Biochemist: A phenylalanine on one target helix is surrounded by binder side chains. The target is an alpha/beta hydrolase family protein from Bacillaceae: MLTSLSEKQFAEDVQTVIDSILVKKSYANYVFTAKSIGTIALSQLLANRHYKDAKAIWLTPLLQRSDVYDGLLNCRHQGMCFIGDEDPCYIEEKLHPLKLNQKLTLHLIPGANHSLDQHHHAVDSIDILKDVIGKIDDFL

The starting minibinder has 66 residues: MSKETKKLLIKALEKAFKDKDTLDIVADGLKFEAITPDGKRFEVTADNIDPDDFLQGSDELPIIIE

A model of the two together, with the target as the first chain:
């Protein structure tokens, strides 16, 4: 399928950039943070054995996509996932199996949309951002 | 994510990893940034990728992109 080739090229472009950095210096640790469409690339990059000890942060993942959902479901990396229950990508029945992945900490944010905020509710949106950043800081 | 949320997230990551020999890779849409512990950023945009190809890979529900 054409979509499968495009997804592979997407991850390869990211890997090419990472490789150019690694020519100059190696690193002991990797952290991947991906939001929305970026979670497609994350699901493929984490399969690379060079990143076996990486941590993953999944923001508003595209749960409607089987590659993203399977990436979260079968992820062997320590991971943290944030998604709002007002996000169109939120699929309640898919969250049940994801909660069983002991490597993955799931945060369902009440009232949050695909931007991890609440339209027209500035204070609530600031509270969400503070909570997300605080949890990420503790995780890392 | 909104521009402001991304800015705060990246700032938190830089502070948390400044002394930890860690490479941070942040992907938002088709735009990628690799951030070194000393704060250098290497940016790539996947320009030869049609985002509609990723939407067509979605079999069950429409994707809403903000």
């Amino acid at each position: 399928m054409l979509t499968s080739l495009s997804e592979k090229q997407f991850a390869e472009d990211v890997q090419t950039v990472i490789d150019s950095i690694l020519v100059k210096k190696s690193y002991a640790n990797y952290v991947f943070t991906a939001k929305s469409i970026g979670t497609i690339a994350l699901s493929q990059l984490l399969a690379n054995r060079h990143y076996k000890d990486a941590k993953a942060i999944w923001l508003t993942p595209l749960l409607q996509r089987s590659d993203v959902y399977d990436g979260l479901l079968n992820c062997r990396h320590q991971g943290m996932c944030f998604i709002g229950d007002e996000d169109p990508c939120y699929i309640e029945e898919k969250l049940h199996p994801l909660k069983l992945n002991q490597k993955l900490t799931l945060h369902l944010i009440p009232g949050a949309n695909h931007s991890l905020d609440q339209h027209h509710h500035a204070v609530d949106s600031i509270d969400i951002l503070k909570d997300v950043i605080g949890k990420i800081d503790d995780f890392l | 994510m909104s521009k402001e949320t991304k800015k705060l997230l990246i700032k938190a990551l830089e502070k948390a990893f400044k002394d930890k020999d860690t490479l941070d890779i942040v992907a938002d849409g088709l735009k990628f940034e690799a951030i070194t512990p000393d704060g250098k950023r290497f940016e790539v945009t996947a320009d030869n990728i049609d985002p509609d190809d990723f939407l067509q890979g979605s079999d069950e529900l429409p994707i809403i992109i903000e």

How do they meet?

Structural biologist: That residue is the target's Phe10, part of a hydrophobic face with Val14, Val17 and Ile21. The binder's first strand pairs with the target strand from Asn29 to Lys35, and its helix lies against target Leu129 and Ile133. All structures and outcomes here are computed predictions, and real binding may differ.

Biochemist: Would phenylalanine in place of Glu4, isoleucine in place of Ala27 and histidine in place of Asn48 be a step backward for this binder?

Structural biologist: No, a predicted step forward, and this mutant becomes the working design. Ile27 keeps the strand's backbone hydrogen bonds and reaches target Phe10, Val14, Gly38 and Ala41, plausibly filling space that alanine leaves empty. His48, in a loop, hydrogen-bonds to target Asp13, while helix position 4 makes no lasting contact either way. No single mutation can take the credit.

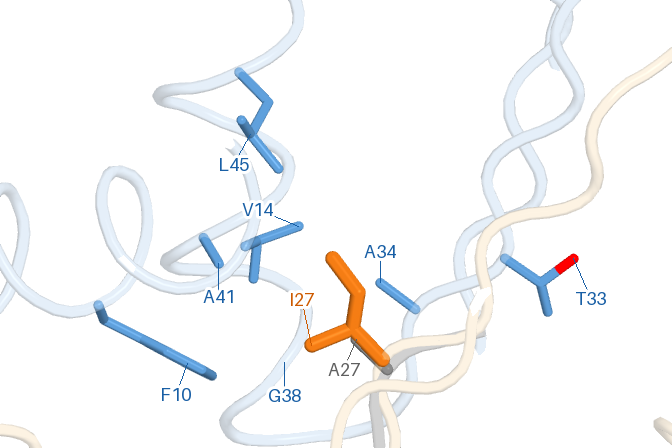
Isoleucine in place of Ala27, with the old side chain gray, the new one orange, and target residues including Phe10, Val14 and Ala41 blue. Dashes in these pictures mark polar contacts in a single prediction; the text follows the consensus of the predictions, so the two can differ.

Biochemist: Does the mutant with leucine in place of Lys20, histidine in place of Pro37 and tryptophan in place of Phe54 enhance binding?

Structural biologist: No, it reduces predicted binding. Among these loop residues, His37 loses proline's packing against target Tyr27, and Trp54 keeps its neighbours but drops a backbone hydrogen bond to target Arg65. Position 20 only grazes the target either way. The cost could lie with any of them.

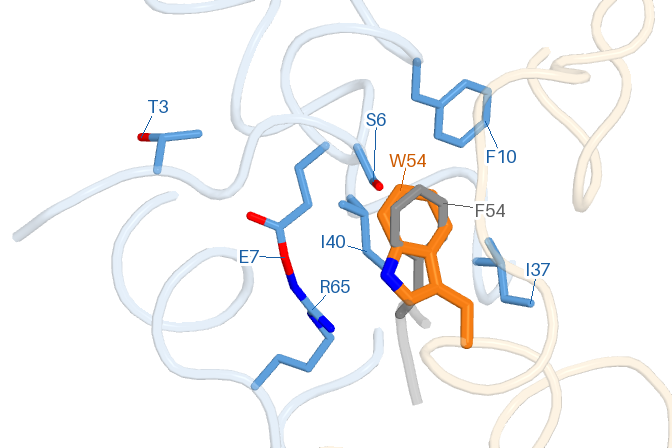
Tryptophan in place of Phe54, with target Phe10, Ile37, Ile40 and Arg65.

Biochemist: Is binding preserved with phenylalanine in place of Ile64?

Structural biologist: Yes, essentially preserved in the prediction. The ring gives this free tail position contacts with target Pro88 and His114, but they bring no clear benefit, so isoleucine stays.

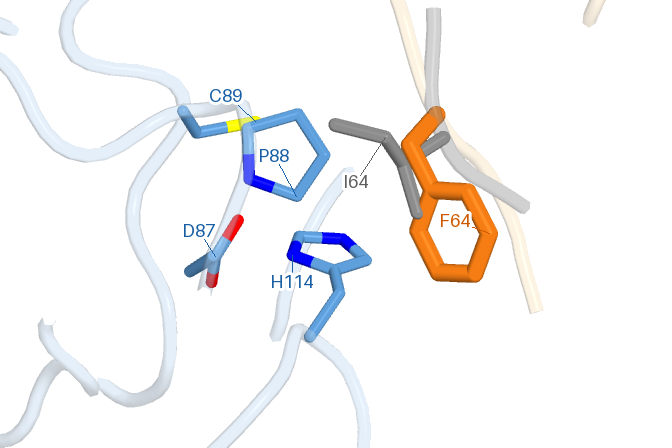
Phenylalanine in place of Ile64, with target Pro88 and His114.

Biochemist: Would aspartate in place of Glu66 be a step backward?

Structural biologist: No, the prediction is more like standing still. Neither acid at the binder's tip holds a target contact in this design, and glutamate stays.

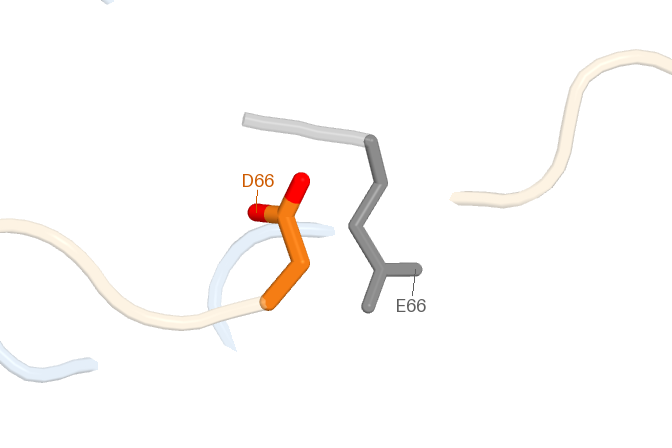
Aspartate in place of Glu66, with the old binder laid onto the new pose and no target residue close enough to draw.

Biochemist: Does asparagine in place of Leu30 enhance binding?

Structural biologist: Yes, it enhances predicted binding and joins the working design. This loop gives up leucine's packing against target Phe10 and Ile37, yet binder Phe32 and Val44 now reach Phe10, and binder Phe42 reaches target Val17. Perhaps the smaller, polar residue lets the neighbouring strands settle closer.

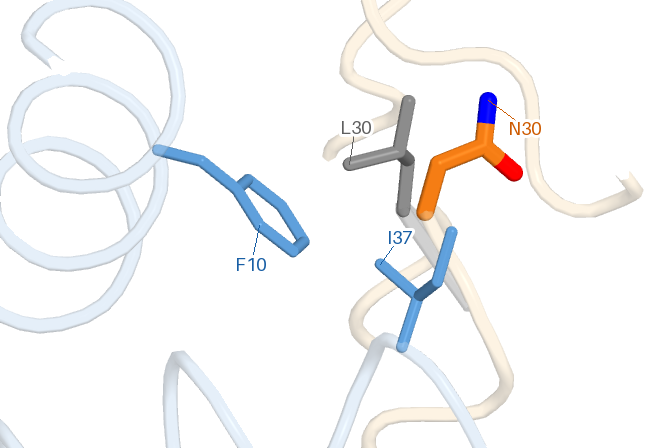
Asparagine in place of Leu30, with target Phe10 and Ile37.

Biochemist: Is binding preserved with leucine in place of Phe54?

Structural biologist: No, predicted binding is reduced. In the working design the ring now lies among target Ile37, Leu62, Pro88, Cys89 and His114. Leucine sits instead against target Glu7, Ile37 and Ile40, and the backbone hydrogen bond moves from target Gln64 to Arg65. A flat ring may fill the former recess better.

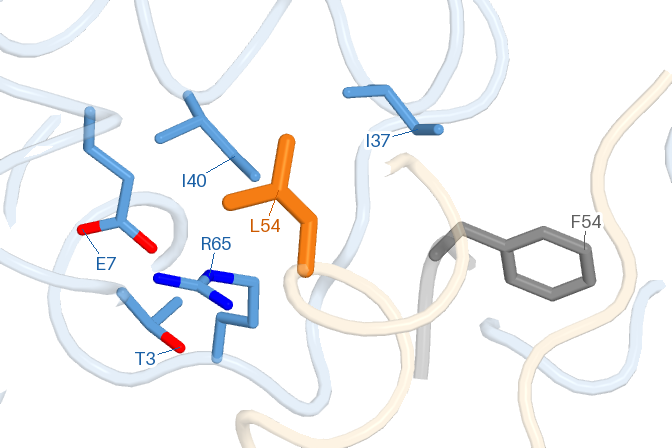
Leucine in place of Phe54, with the old binder laid onto the new pose beside target Glu7, Ile37 and Ile40.

Biochemist: Would serine in place of Thr36 set the binder back?

Structural biologist: Yes, modelled binding worsens greatly. Threonine, on the second strand, only brushes target Ile21 and Tyr27. Serine rests against Tyr27, but the binder shifts and its Gly29 loses backbone hydrogen bonds to target Lys35 and Gly38. Threonine's branched side chain favors strands, so it may be supporting the fold.

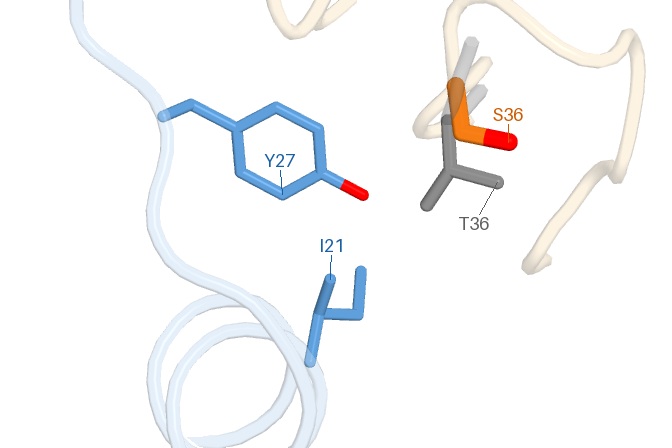
Serine in place of Thr36, with target Ile21 and Tyr27.

Biochemist: Does valine in place of Leu23 enhance binding?

Structural biologist: No, it sharply reduces predicted binding. Valine keeps the first strand's pairing and its contacts with target Tyr27 and Tyr30, but falls short of Ile21. The pose changes, and binder Ile27 leaves target Phe10 and Ala41. Leucine's length may help seat the whole strand.

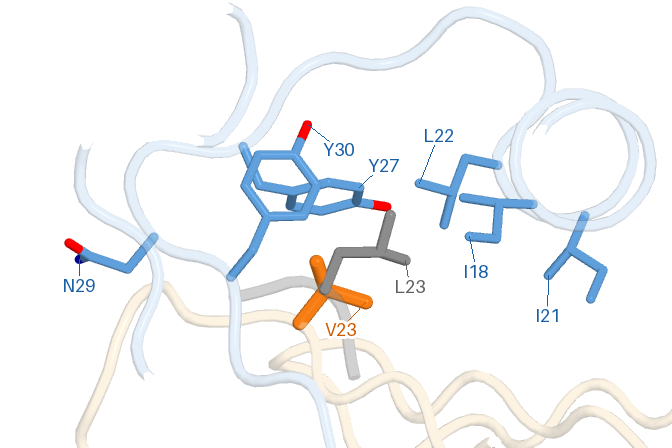
Valine in place of Leu23, with target Ile21, Tyr27 and Tyr30.

Biochemist: Is binding preserved with aspartate in place of Lys7, methionine in place of Leu23 and glutamine in place of Asp50?

Structural biologist: No, it is predicted to fall steeply. Methionine keeps leucine's partners, helix position 7 has no stable contact, and loop position 50 still just skims target Ile37. Binder Phe42 and Val44 lose packing against target Val17 and Phe10, but the contacts at the mutated sites don't identify a cause.

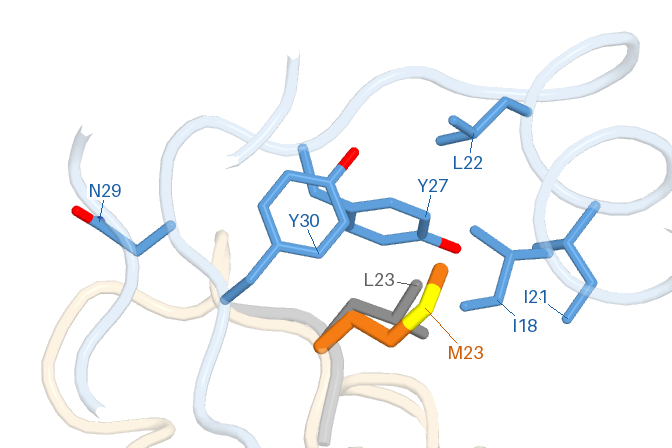
Methionine in place of Leu23, with target Ile21, Tyr27 and Tyr30.

Biochemist: Would isoleucine in place of both Asp24 and Asp28 be a step backward?

Structural biologist: No, a large predicted step forward, and both enter the working design. These first-strand positions only graze target Val31 and Lys35, before and after. Isoleucine favors a strand much more than aspartate does, so the pair may steady the binding edge, though removing charge could also matter. Elsewhere, binder Lys18 and Asp19 gain hydrogen bonds to target Leu140 and Asn29, while binder Gly29 loses its own.

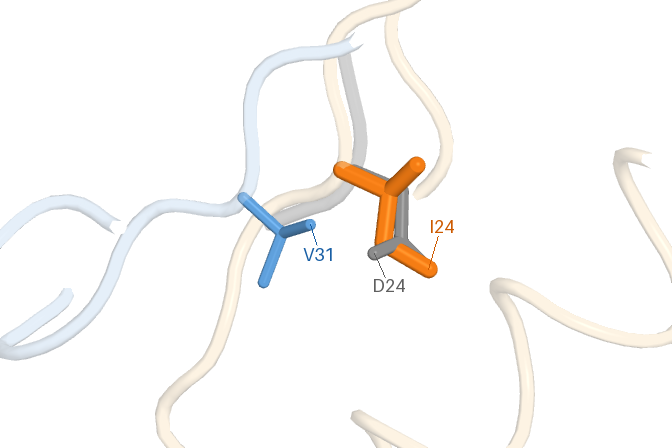
Isoleucine in place of Asp24, with target Val31.

Biochemist: Does phenylalanine in place of Ala46 enhance binding?

Structural biologist: Yes, it enhances computed binding, and this mutant becomes the working design. From its loop, alanine reaches only target Phe10, whereas the ring also covers Asp13, Val14 and Val17. Burying more of that helix probably outweighs the packing lost elsewhere, including binder Leu23 against target Ile21.

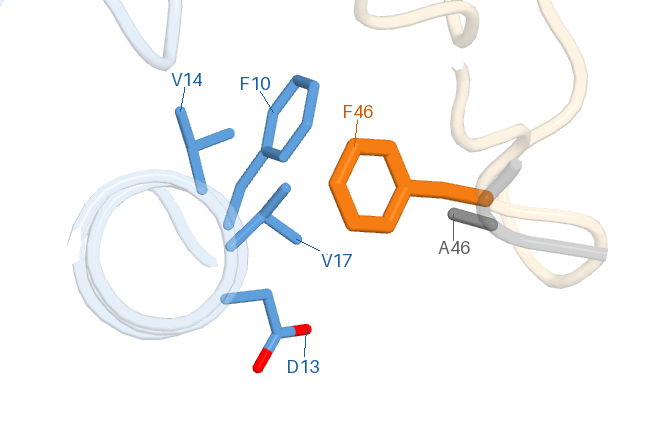
Phenylalanine in place of Ala46, with target Phe10, Asp13, Val14 and Val17.

Biochemist: On this background, is binding preserved with phenylalanine in place of Ile64?

Structural biologist: Yes, predicted binding is about the same. Isoleucine has no lasting partner, and the ring now merely brushes target Arg65. The mutation is not kept.

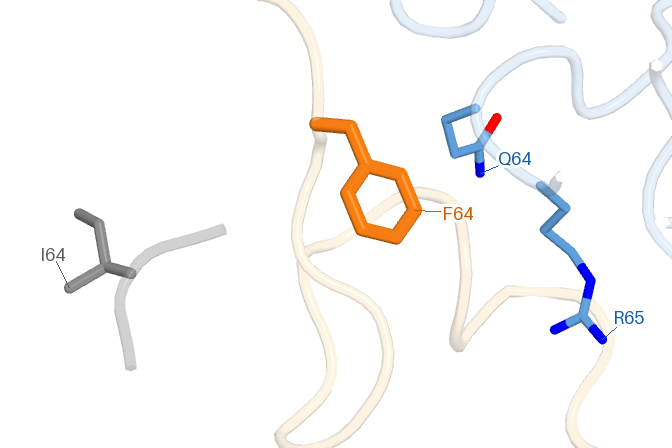
Phenylalanine in place of Ile64, with the old binder laid onto the new pose beside target Gln64 and Arg65.

Biochemist: Would tyrosine in place of Phe42 be a step backward?

Structural biologist: No, the mutant is expected to stand still. Either ring on the third strand lies against target Ile21, and the hydroxyl finds no new partner. Phenylalanine stays.

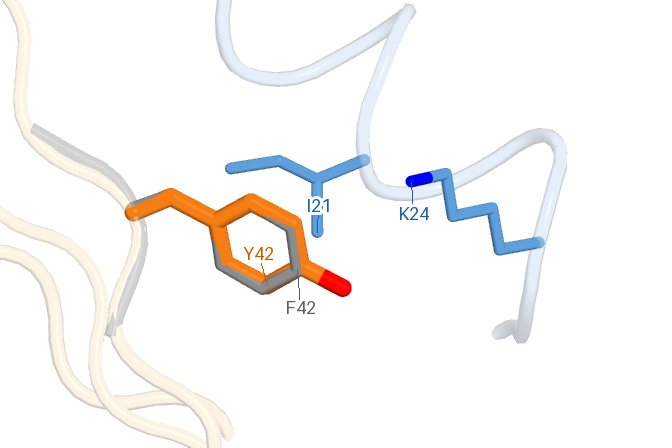
Tyrosine in place of Phe42, with target Ile21 and Lys24.

Biochemist: Does the mutant with alanine in place of Ile27 and asparagine in place of Ile28 enhance binding?

Structural biologist: No, it greatly reduces predicted binding. Ala27 keeps the backbone pairing and touches target Ala34 but no longer reaches Val14, while Asn28 loosens the packing that Ile28 now makes against target Lys35. Less burial and a weaker strand preference are both plausible, and the two mutations' effects can't be separated.

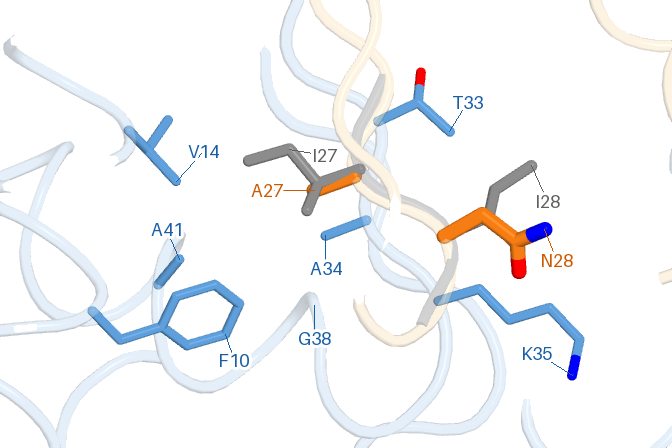
Alanine in place of Ile27 and asparagine in place of Ile28, with target Val14, Ala34, Lys35 and Gly38.

Biochemist: Is binding preserved with proline in place of Ile63?

Structural biologist: Yes, essentially preserved as modelled. This tail position trades target Leu2 for Ile91, which suggests it has no strongly preferred resting place. Isoleucine stays.

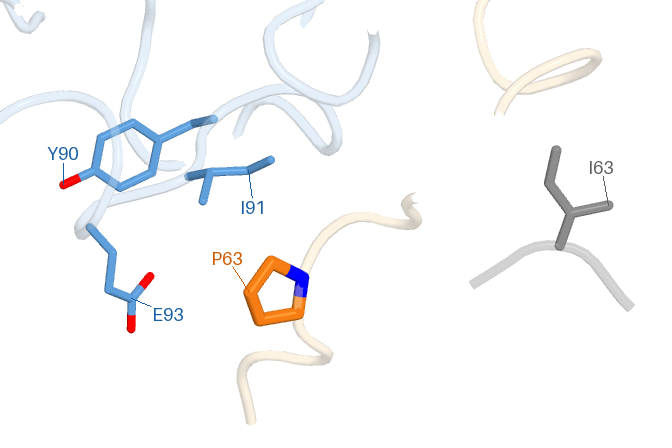
Proline in place of Ile63, with the old binder laid onto the new pose beside target Tyr90, Ile91 and Glu93.

Biochemist: Would aspartate in place of Glu66 set the present working design back?

Structural biologist: No, predicted binding holds level. Glutamate only skims target Met1, so the shorter acid has little to lose. It is not carried forward.

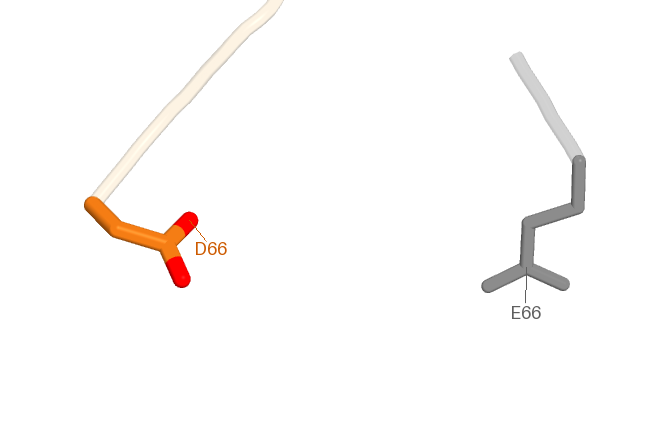
Aspartate in place of Glu66, with the old binder overlaid on the new pose and no target residue near enough to show.

Biochemist: Does leucine in place of Ile27 enhance binding?

Structural biologist: No, computed binding is practically unaltered. Leucine keeps the strand pairing and the contact with target Gly38 while exchanging Val14 for Phe10. Either hydrophobic shape seems to fit, and isoleucine stays.

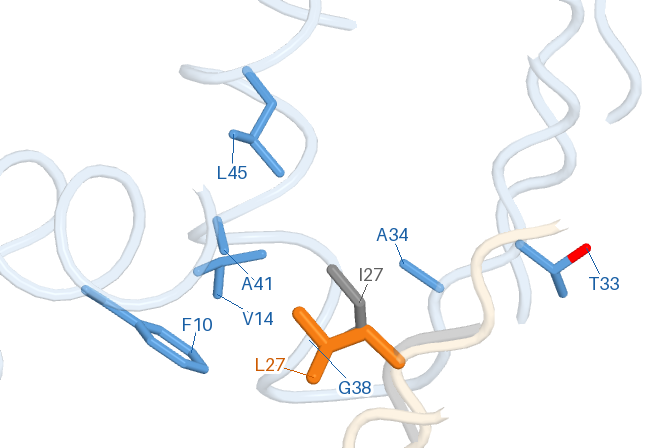
Leucine in place of Ile27, with target Phe10, Val14 and Gly38.

Biochemist: Is binding preserved with isoleucine in place of Leu9?

Structural biologist: Yes, it is predicted to be much the same. Both side chains on the binder's helix make only glancing contact with target Leu59, Ile133 and Ile136. Binder Leu13 picks up target Thr33, without clear benefit, so leucine stays.

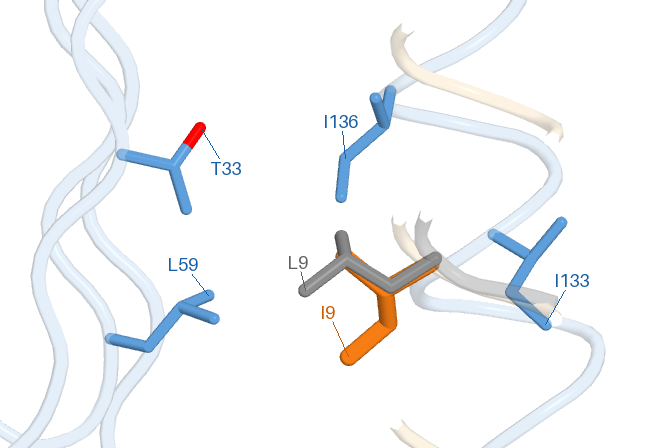
Isoleucine in place of Leu9, with target Thr33, Leu59, Ile133 and Ile136.

Biochemist: Would leucine in place of Met1 and phenylalanine in place of Lys15 be a step backward?

Structural biologist: Yes, predicted binding worsens a great deal. Either residue at position 1 rests against target Lys35. Lys15, on the binder's helix, forms a salt bridge with target Asp137, hydrogen-bonds to its backbone and lies against Leu140, and phenylalanine loses all of this. That is the likelier cause, although the mutant doesn't isolate it.

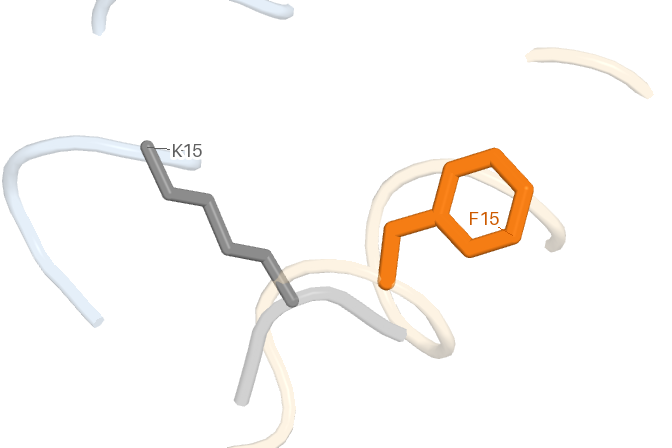
Phenylalanine in place of Lys15, with the old binder laid onto the new pose and no target residue close enough to draw.

Biochemist: Which design comes out best overall?

Structural biologist: The one carrying Phe4, Ile24, Ile27, Ile28, Asn30, Phe46 and His48. It is predicted to bind far better than the start, with a confidently modelled interface: MSKFTKKLLIKALEKAFKDKDTLIIVIIGNKFEAITPDGKRFEVTFDHIDPDDFLQGSDELPIIIE

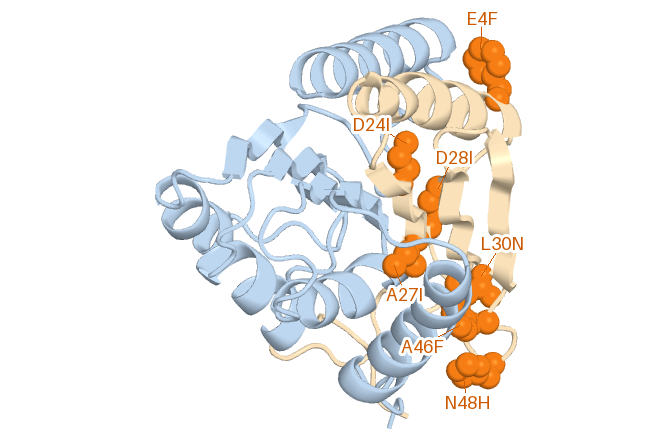
The whole final complex, with the target pale blue, the binder pale orange and side chains that differ from the start as orange spheres.

Biochemist: So what does this target want from a binder?

Structural biologist: The predictions favor a strand paired along target Asn29 to Lys35, with leucine at binder position 23, isoleucine or leucine at 27, and isoleucines rather than aspartates at 24 and 28, judged as a pair. They favor hydrophobic cover for the target helix from Phe10 to Ile21, supplied by binder Phe32, Val44, Phe46 and either phenylalanine or tyrosine at 42, with asparagine rather than leucine in the loop at 30. On the flanks, they favor binder Phe54 near target Ile37 and His114, and probably a lysine at 15 facing target Asp137.

They argue against shortening binder Leu23, trading Phe54 for leucine, or giving up the isoleucines at 27 and 28 together. They also disfavor serine for binder Thr36, even though that threonine hardly meets the target. The mutations in the binder's tail, at 63, 64 and 66, leave predicted binding about where it is, even when they add contacts.